A methionine on one strand of an Ecp2 effector domain protein, from the stem rust fungus Puccinia graminis f. sp. tritici, offers binders an oily foothold. The starting design, a 66-residue minibinder, meets this target with two helices and a tail.

Target: MSVYKFLMISVGLLSYSPLSAAKSCYHALVDVNQCTDAASKIPYSGDDKSMMFTSDKPENVQSGRCSVTVVRETLTDTSAVAPKADIDAAIQTILGCAQHSGMTEVSTKGSSILVTIHAA

Starting binder: QLSEGLSREQFRSARRAARRLYRNLEGLPSDDEIDYNSPRFQRILYAFVQLVREGIPSFFVDLEDD

A model of the two together, with the target as the first chain:
Amino acid sequence: MSVYKFLMISVGLLSYSPLSAAKSCYHALVDVNQCTDAASKIPYSGDDKSMMFTSDKPENVQSGRCSVTVVRETLTDTSAVAPKADIDAAIQTILGCAQHSGMTEVSTKGSSILVTIHAA
Amino acid sequence: QLSEGLSREQFRSARRAARRLYRNLEGLPSDDEIDYNSPRFQRILYAFVQLVREGIPSFFVDLEDD
């Protein structure tokens, strides 16, 4: 029965979740606006309502001096997919680092998707 | 095996990044408790090694704790 309360918490509190993914922060300073622009270049599949990260190879995108990488933990795991909103949340988690660079994960039904932000 | 074709610095950077992320994901209190043989660690390491092989290597050097 507690599972239903977890679902409600997950829906209602994701924007401020105490379970925001564990992260490792880098020391290299990056510009938040450049990183947001780089994130807009991440390739997604699907239509505007259901954009999903589905790539089976490492993806690296850049704007200015900010580089963003998105890669499945297990490259061949076709169940390791995530909606764009989850990738964006991971990027926001990393932007919470003091220098705005670092790495974290996105949970999926399969293996995780790893997200990094780095100075280019 | 996984280090094949990488410089020593490239592999160490990928391993350091994988170790740090894995420790945080697993909630381990220290590096001494990392199981480098775990399937999950090896998968993360493999993904980071592939990033280095595809020409995205230098950002991993910034993981130093300073």
């Amino acid at each position: 029965m507690s599972v239903y309360k977890f679902l409600m918490i997950s829906v209602g509190l994701l924007s401020y979740s105490p379970l925001s993914a564990a992260k490792s922060c880098y020391h290299a300073l990056v510009d938040v606006n450049q990183c947001t622009d780089a994130a807009s270049k991440i390739p997604y599949s699907g239509d505007d309502k259901s954009m999903m990260f589905t790539s089976d190879k490492p993806e690296n995108v850049q704007s200015g001096r900010c580089s963003v990488t998105v890669v499945r933990e297990t490259l061949t795991d076709t169940s390791a997919v995530a909606p764009k909103a989850d990738i964006d949340a991971a990027i926001q988690t990393i932007l919470g680092c003091a220098q705005h660079s670092g790495m974290t994960e996105v949970s999926t039904k399969g293996s995780s998707i790893l997200v990094t932000i780095h100075a280019a | 095996q996984l280090s094949e074709g990488l410089s020593r610095e490239q592999f160490r950077s990928a391993r350091r990044a994988a170790r740090r992320l894995y420790r945080n994901l697993e909630g381990l209190p220290s590096d001494d408790e990392i199981d480098y043989n775990s399937p999950r660690f090896q998968r993360i390491l493999y993904a980071f090694v592939q990033l280095v092989r595809e020409g995205i290597p230098s950002f991993f050097v910034d993981l130093e704790d300073d």

Every structure and binding effect here comes from computer prediction, not measurement. Replacements are always in the binder, and the starting design is the first lead.

## Positions 59 and 60

Does p.Phe59Lys + p.Phe60Met bind more tightly than the current lead?

Result: No, the prediction is weaker binding. In the binder's tail, Phe59 rests against target His118, while Phe60 has no steady partner. The mutant cannot be placed reliably, so contacts cannot explain the decline.

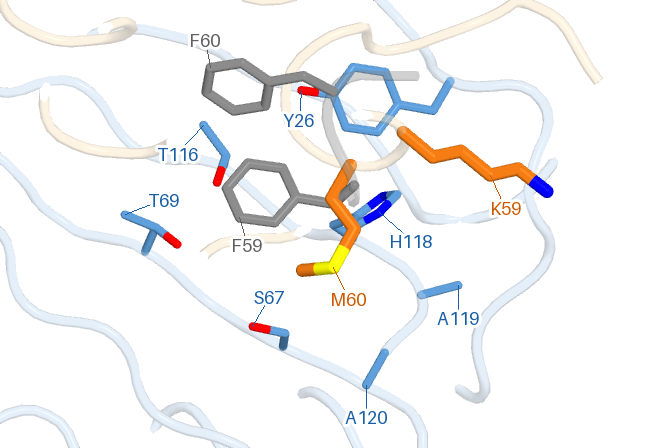
p.Phe59Lys + p.Phe60Met overlaid on the earlier pose near target Tyr26 and His118, with old side chains gray, new ones orange and target residues blue. Throughout, dashed lines are the polar contacts of just the one model drawn; the discussion ignores those that don't recur across predictions.

## Positions 20 and 62

How does p.Arg20His + p.Asp62Pro affect recognition?

Result: Predicted recognition improves greatly, making this the current lead. On the first helix, Arg20 lay against target Met103; His20 instead hydrogen-bonds to target Ser24. In the tail, position 62 trades contact with target Ala28 for a backbone hydrogen bond with His27, and binder Glu64 pairs similarly with target Cys25. Both regions now grip the same target loop, which probably explains the gain.

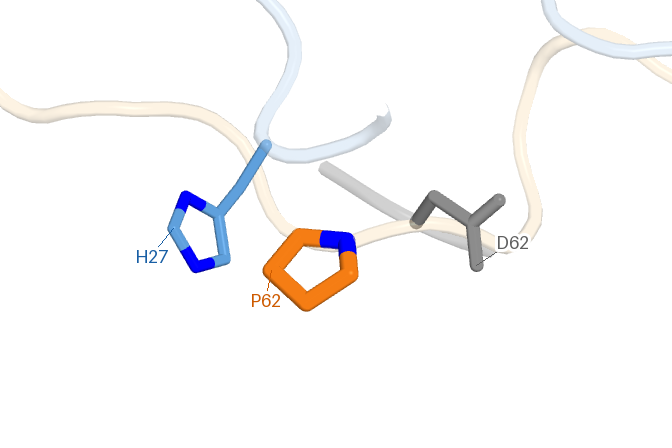
p.Asp62Pro beside target His27, with the old binder overlaid on the new pose.

## Positions 36, 44, 46 and 57

Is binding preserved, improved or reduced by p.Tyr36Glu + p.Ile44Lys + p.Tyr46Ser + p.Pro57Val?

Result: Improved in the model, and all four carry forward. On the second helix, Ile44 touched target Leu114, whereas Lys44 forms salt bridges with target Glu73 and Glu105. Binder Val57 settles against target His118, which proline only grazed; Glu36 and Ser46 have no steady partners. Charge pairing is a plausible cause, though no replacement is tested alone.

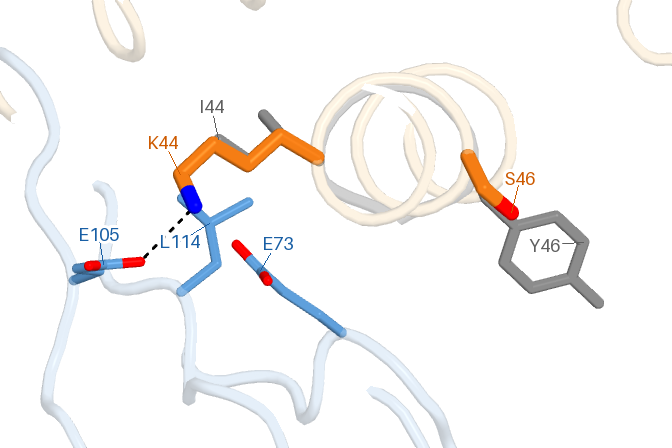
p.Ile44Lys + p.Tyr46Ser with target Glu73, Glu105 and Leu114.

## Positions 21, 25, 54 and 56

Does p.Leu21Met + p.Leu25Arg + p.Glu54Lys + p.Ile56Met tighten or loosen the modelled complex?

Result: It loosens it considerably. Binder Met21 leaves target Lys23 and Ser24 for Thr104, Glu105 and Leu114, while Arg25 gives up target Ala22 and bonds to Ser107 and Ser112. Binder Lys54 and Met56 both touch target Pro58. The first helix's weakened hold on the Ser24 loop may outweigh its new contacts.

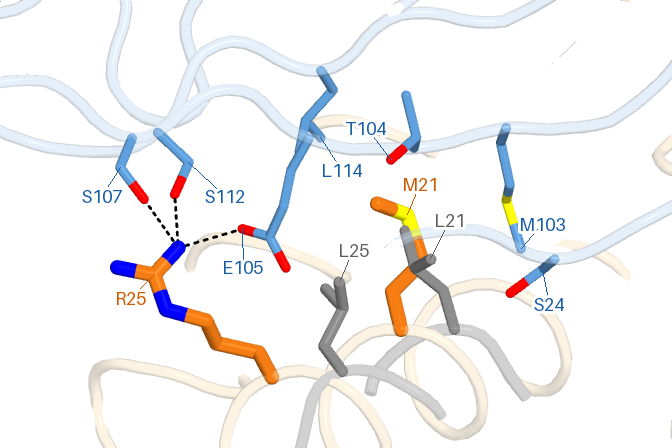
p.Leu21Met + p.Leu25Arg among target Ser24, Met103, Glu105 and Ser107.

## Positions 43 and 44

Compared with the current lead, does p.Arg43Tyr + p.Lys44Trp improve binding?

Result: No, predicted binding declines sharply. No dependable pose emerges. Binder Arg43 only brushed the target, but Lys44 bridged its glutamates, and aromatic rings presumably suit that acidic patch poorly.

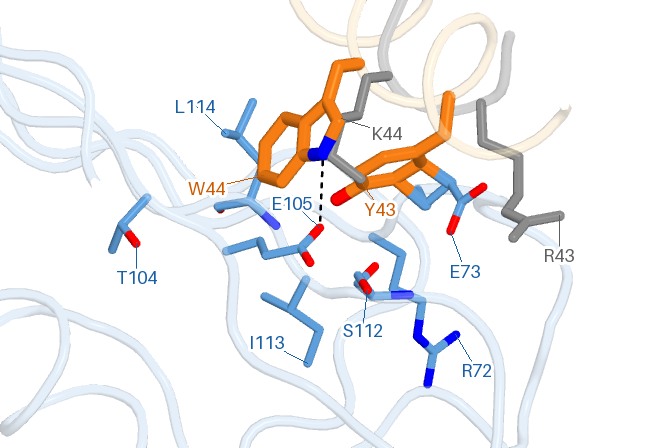
p.Arg43Tyr + p.Lys44Trp near target Glu73, Glu105 and Leu114.

## Positions 51 and 63

Is p.Leu51Glu + p.Leu63Ala positive, negative or null for affinity?

Result: Strongly negative, the model suggests. Binder Leu51, on the second helix, covered target Pro58, Thr69 and Val71, and Leu63 lay against target Tyr26 and Met103. Both replacements make only glancing contact. A charge on one largely nonpolar patch and a gap at the other could each be costly.

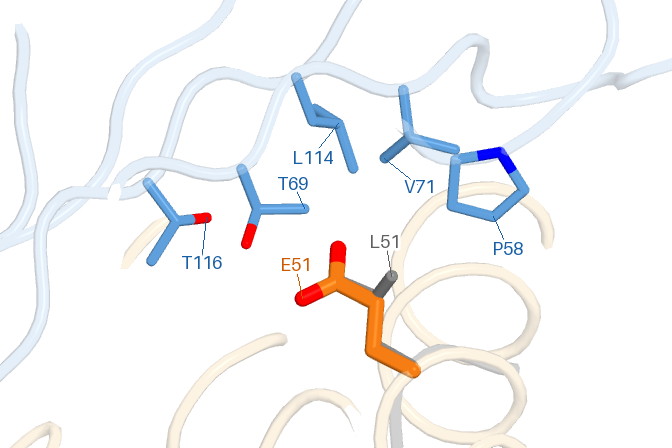
p.Leu51Glu facing target Pro58, Thr69 and Val71.

## Positions 59 and 62

Does p.Phe59Ile + p.Pro62Asp bind more tightly than the current lead?

Result: No, about as tightly in the prediction, so the lead stays. Binder Phe59 only skimmed target Tyr26, and Ile59 has no steady partner. Asp62 keeps the backbone bond to target His27. Since restoring aspartate appears harmless, His20 is the likelier source of the earlier large gain.

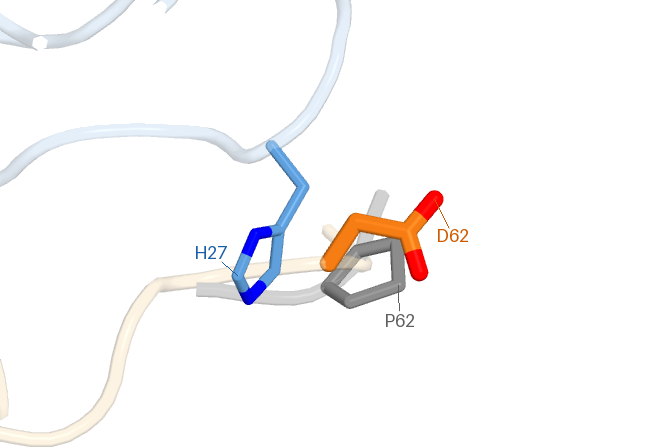
p.Pro62Asp beside target His27.

## Positions 51 and 59

How does p.Leu51Trp + p.Phe59Trp affect recognition?

Result: Predicted recognition suffers badly. Binder Trp51 keeps target Val71 and reaches Leu114 but loses Pro58 and Thr69, while Trp59 finds target Thr116 and His118. Binder His20 and Leu21 lose backbone bonds to target Ser24, suggesting that the bulky rings shift the whole binder.

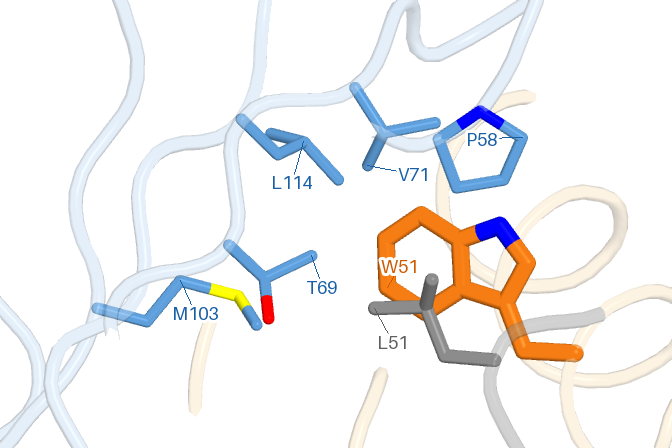
p.Leu51Trp among target Pro58, Thr69, Val71 and Leu114.

## Positions 24 and 25

Is binding preserved, improved or reduced by p.Asn24Glu + p.Leu25Lys?

Result: Greatly reduced in the model. Binder Asn24 hydrogen-bonded to target Ser24 and the Lys23 backbone; Glu24, lacking a side-chain donor, merely touches target Ala22. Binder Lys25 gains a salt bridge to target Glu105, apparently poor compensation for the disrupted network.

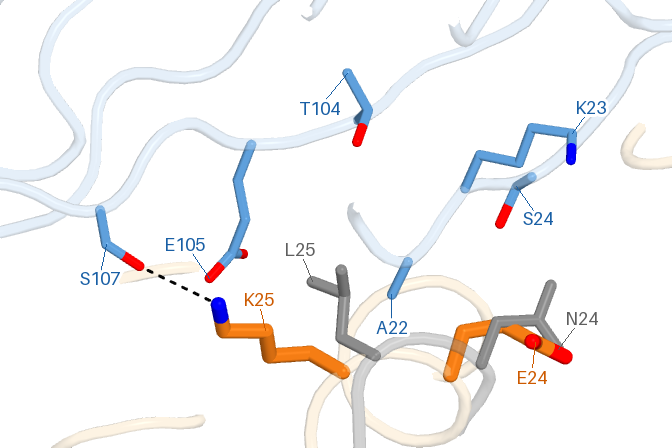
p.Asn24Glu + p.Leu25Lys with target Ala22, Lys23, Ser24 and Glu105.

## Positions 40 and 63

Does p.Arg40Lys + p.Leu63Ser tighten or loosen the modelled complex?

Result: It loosens it. Binder Lys40 loses arginine's salt bridge to target Glu105, perhaps through shorter reach. Binder Ser63 gains a backbone bond to target Cys25 but no longer covers Met103. Either loss could matter.

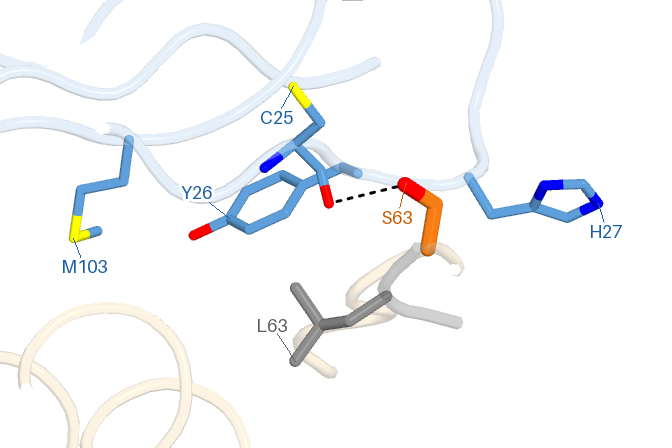
p.Leu63Ser near target Cys25, Tyr26, His27 and Met103.

## Positions 51 and 64

Compared with the current lead, does p.Leu51Ile + p.Glu64Arg improve binding?

Result: No, predicted binding is on a par, and neither is kept. Binder Ile51 retains target Thr69 and Val71, as befits a similarly sized hydrophobe. Arg64 reverses a charge yet keeps the same contacts, including the backbone bond to target Cys25.

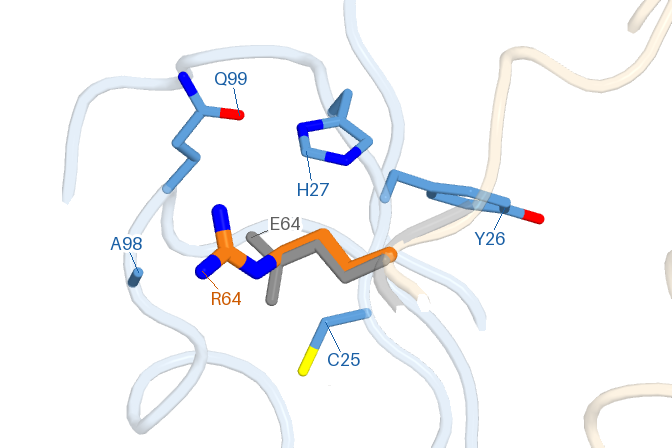
p.Glu64Arg alongside target Cys25, Tyr26 and His27.

## Positions 25 and 56

Is p.Leu25Val + p.Ile56Lys positive, negative or null for affinity?

Result: Negative, by prediction. The shorter binder Val25 keeps target Glu105 but misses Ala22. In the binder's loop, Ile56 nestled against target Pro58, Asn60 and Thr69, whereas Lys56 hardly engages. Lost packing at either site is a reasonable explanation.

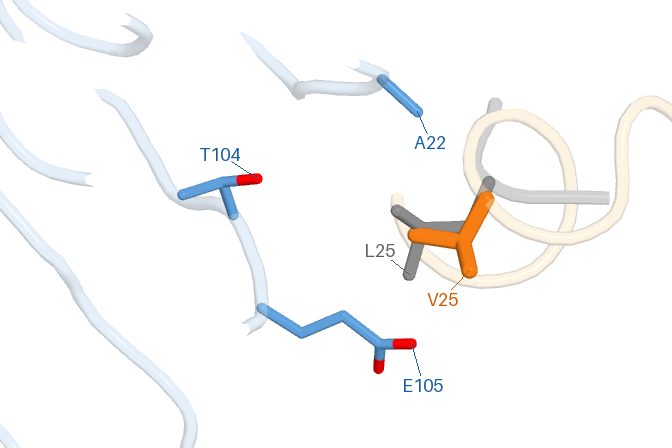
p.Leu25Val near target Ala22 and Glu105.

## Positions 57 and 63

Does p.Val57Thr + p.Leu63Trp bind more tightly than the current lead?

Result: No, less tightly in the model. The more polar binder Thr57 lets go of target His118, and Trp63 touches target Tyr26 but not Met103. With the alanine and serine mutants, this hints that leucine's fit matters more than sheer bulk.

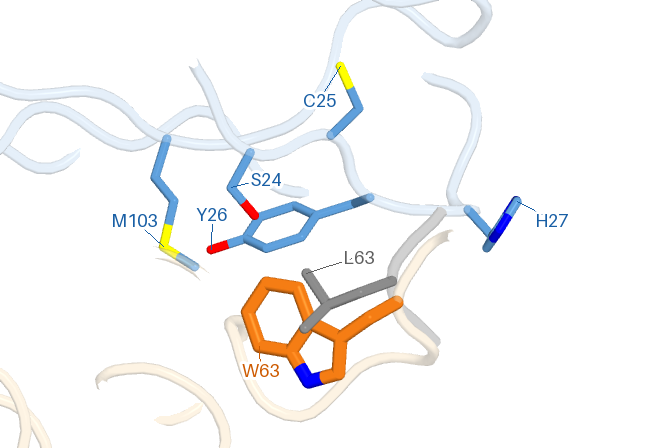
p.Leu63Trp beside target Tyr26 and Met103.

## Positions 25 and 62

How does p.Leu25Ile + p.Pro62Asn affect recognition?

Result: Predicted recognition is essentially unchanged, so the lead stands. Binder Ile25 spans target Ala22 and Glu105 as leucine does. Asn62 preserves the bond to target His27, which uses the backbone and seems to tolerate varied side chains.

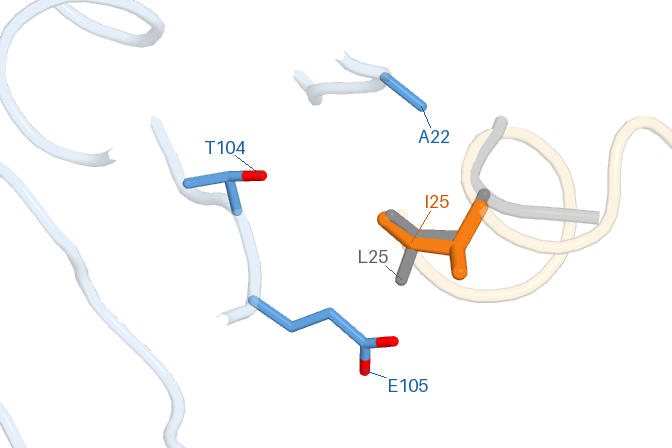
p.Leu25Ile near target Ala22 and Glu105.

## Positions 17 and 43

Is binding preserved, improved or reduced by p.Ala17Glu + p.Arg43Gln?

Result: Reduced in the model. On the first helix, Ala17 sat against target Met103; Glu17 instead hydrogen-bonds to target Tyr26, and binder Leu21 slips off target Lys23 and Ser24. Binder Gln43 is as peripheral as arginine, so crowding at 17 is the likelier cause, though losing charge near target Glu73 may contribute.

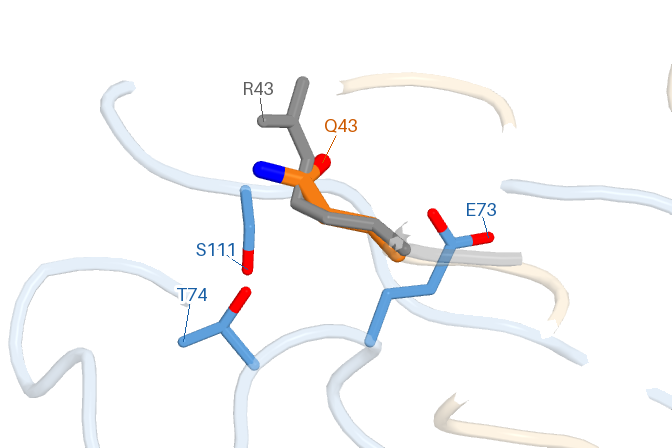
p.Arg43Gln near target Glu73, Thr74 and Ser111.

## Positions 61 and 64

Does p.Val61Pro + p.Glu64Val tighten or loosen the modelled complex?

Result: It tightens it, and both are kept. Binder Pro61 adds target Ala28 to valine's contact with Tyr26, while Val64 loses Tyr26 but retains the backbone bond to target Cys25. The contacts change little; proline and valine may help hold the tail extended.

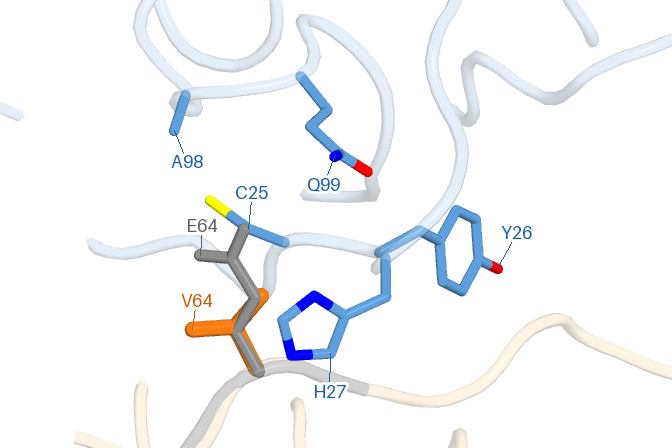
p.Glu64Val alongside target Cys25, Tyr26 and His27.

## What the target wants

This last mutant is the best overall, with a confident modelled interface and far better predicted binding than the start.

Final binder: QLSEGLSREQFRSARRAARHLYRNLEGLPSDDEIDENSPRFQRKLSAFVQLVREGIVSFFPPLVDD

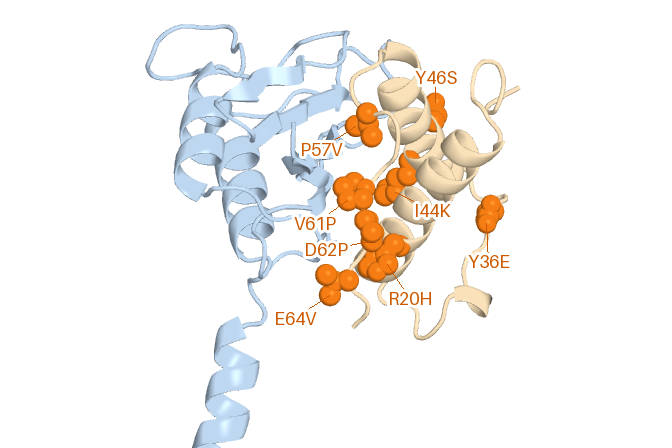
The final complex, with the target pale blue, the binder pale orange and side chains that differ from the start as orange spheres.

The predictions favor gripping the target's Ala22–Ala28 loop with both helix and tail. Binder His20, Leu21 and Asn24 hydrogen-bond around target Ser24, a network that frays in most weaker mutants. The tail pairs with target Cys25 and His27 through its backbone at 64 and 62, where side chains can vary, and the best design adds Pro61 and Val64.

Around target Met103, the predictions favor a small Ala17 with hydrophobic Leu21, Phe48 and Leu63. They also favor leucine or isoleucine at binder positions 25 and 51, aliphatic residues at 56 and 57, and positively charged Arg40 and Lys44 facing the target's acidic Glu73 and Glu105.

They argue against charges at binder positions 17, 24, 25, 51 and 56, tryptophan at 44, 51 or 63, and shrinking Leu63. Because replacements always come in groups, each single-position preference remains an inference.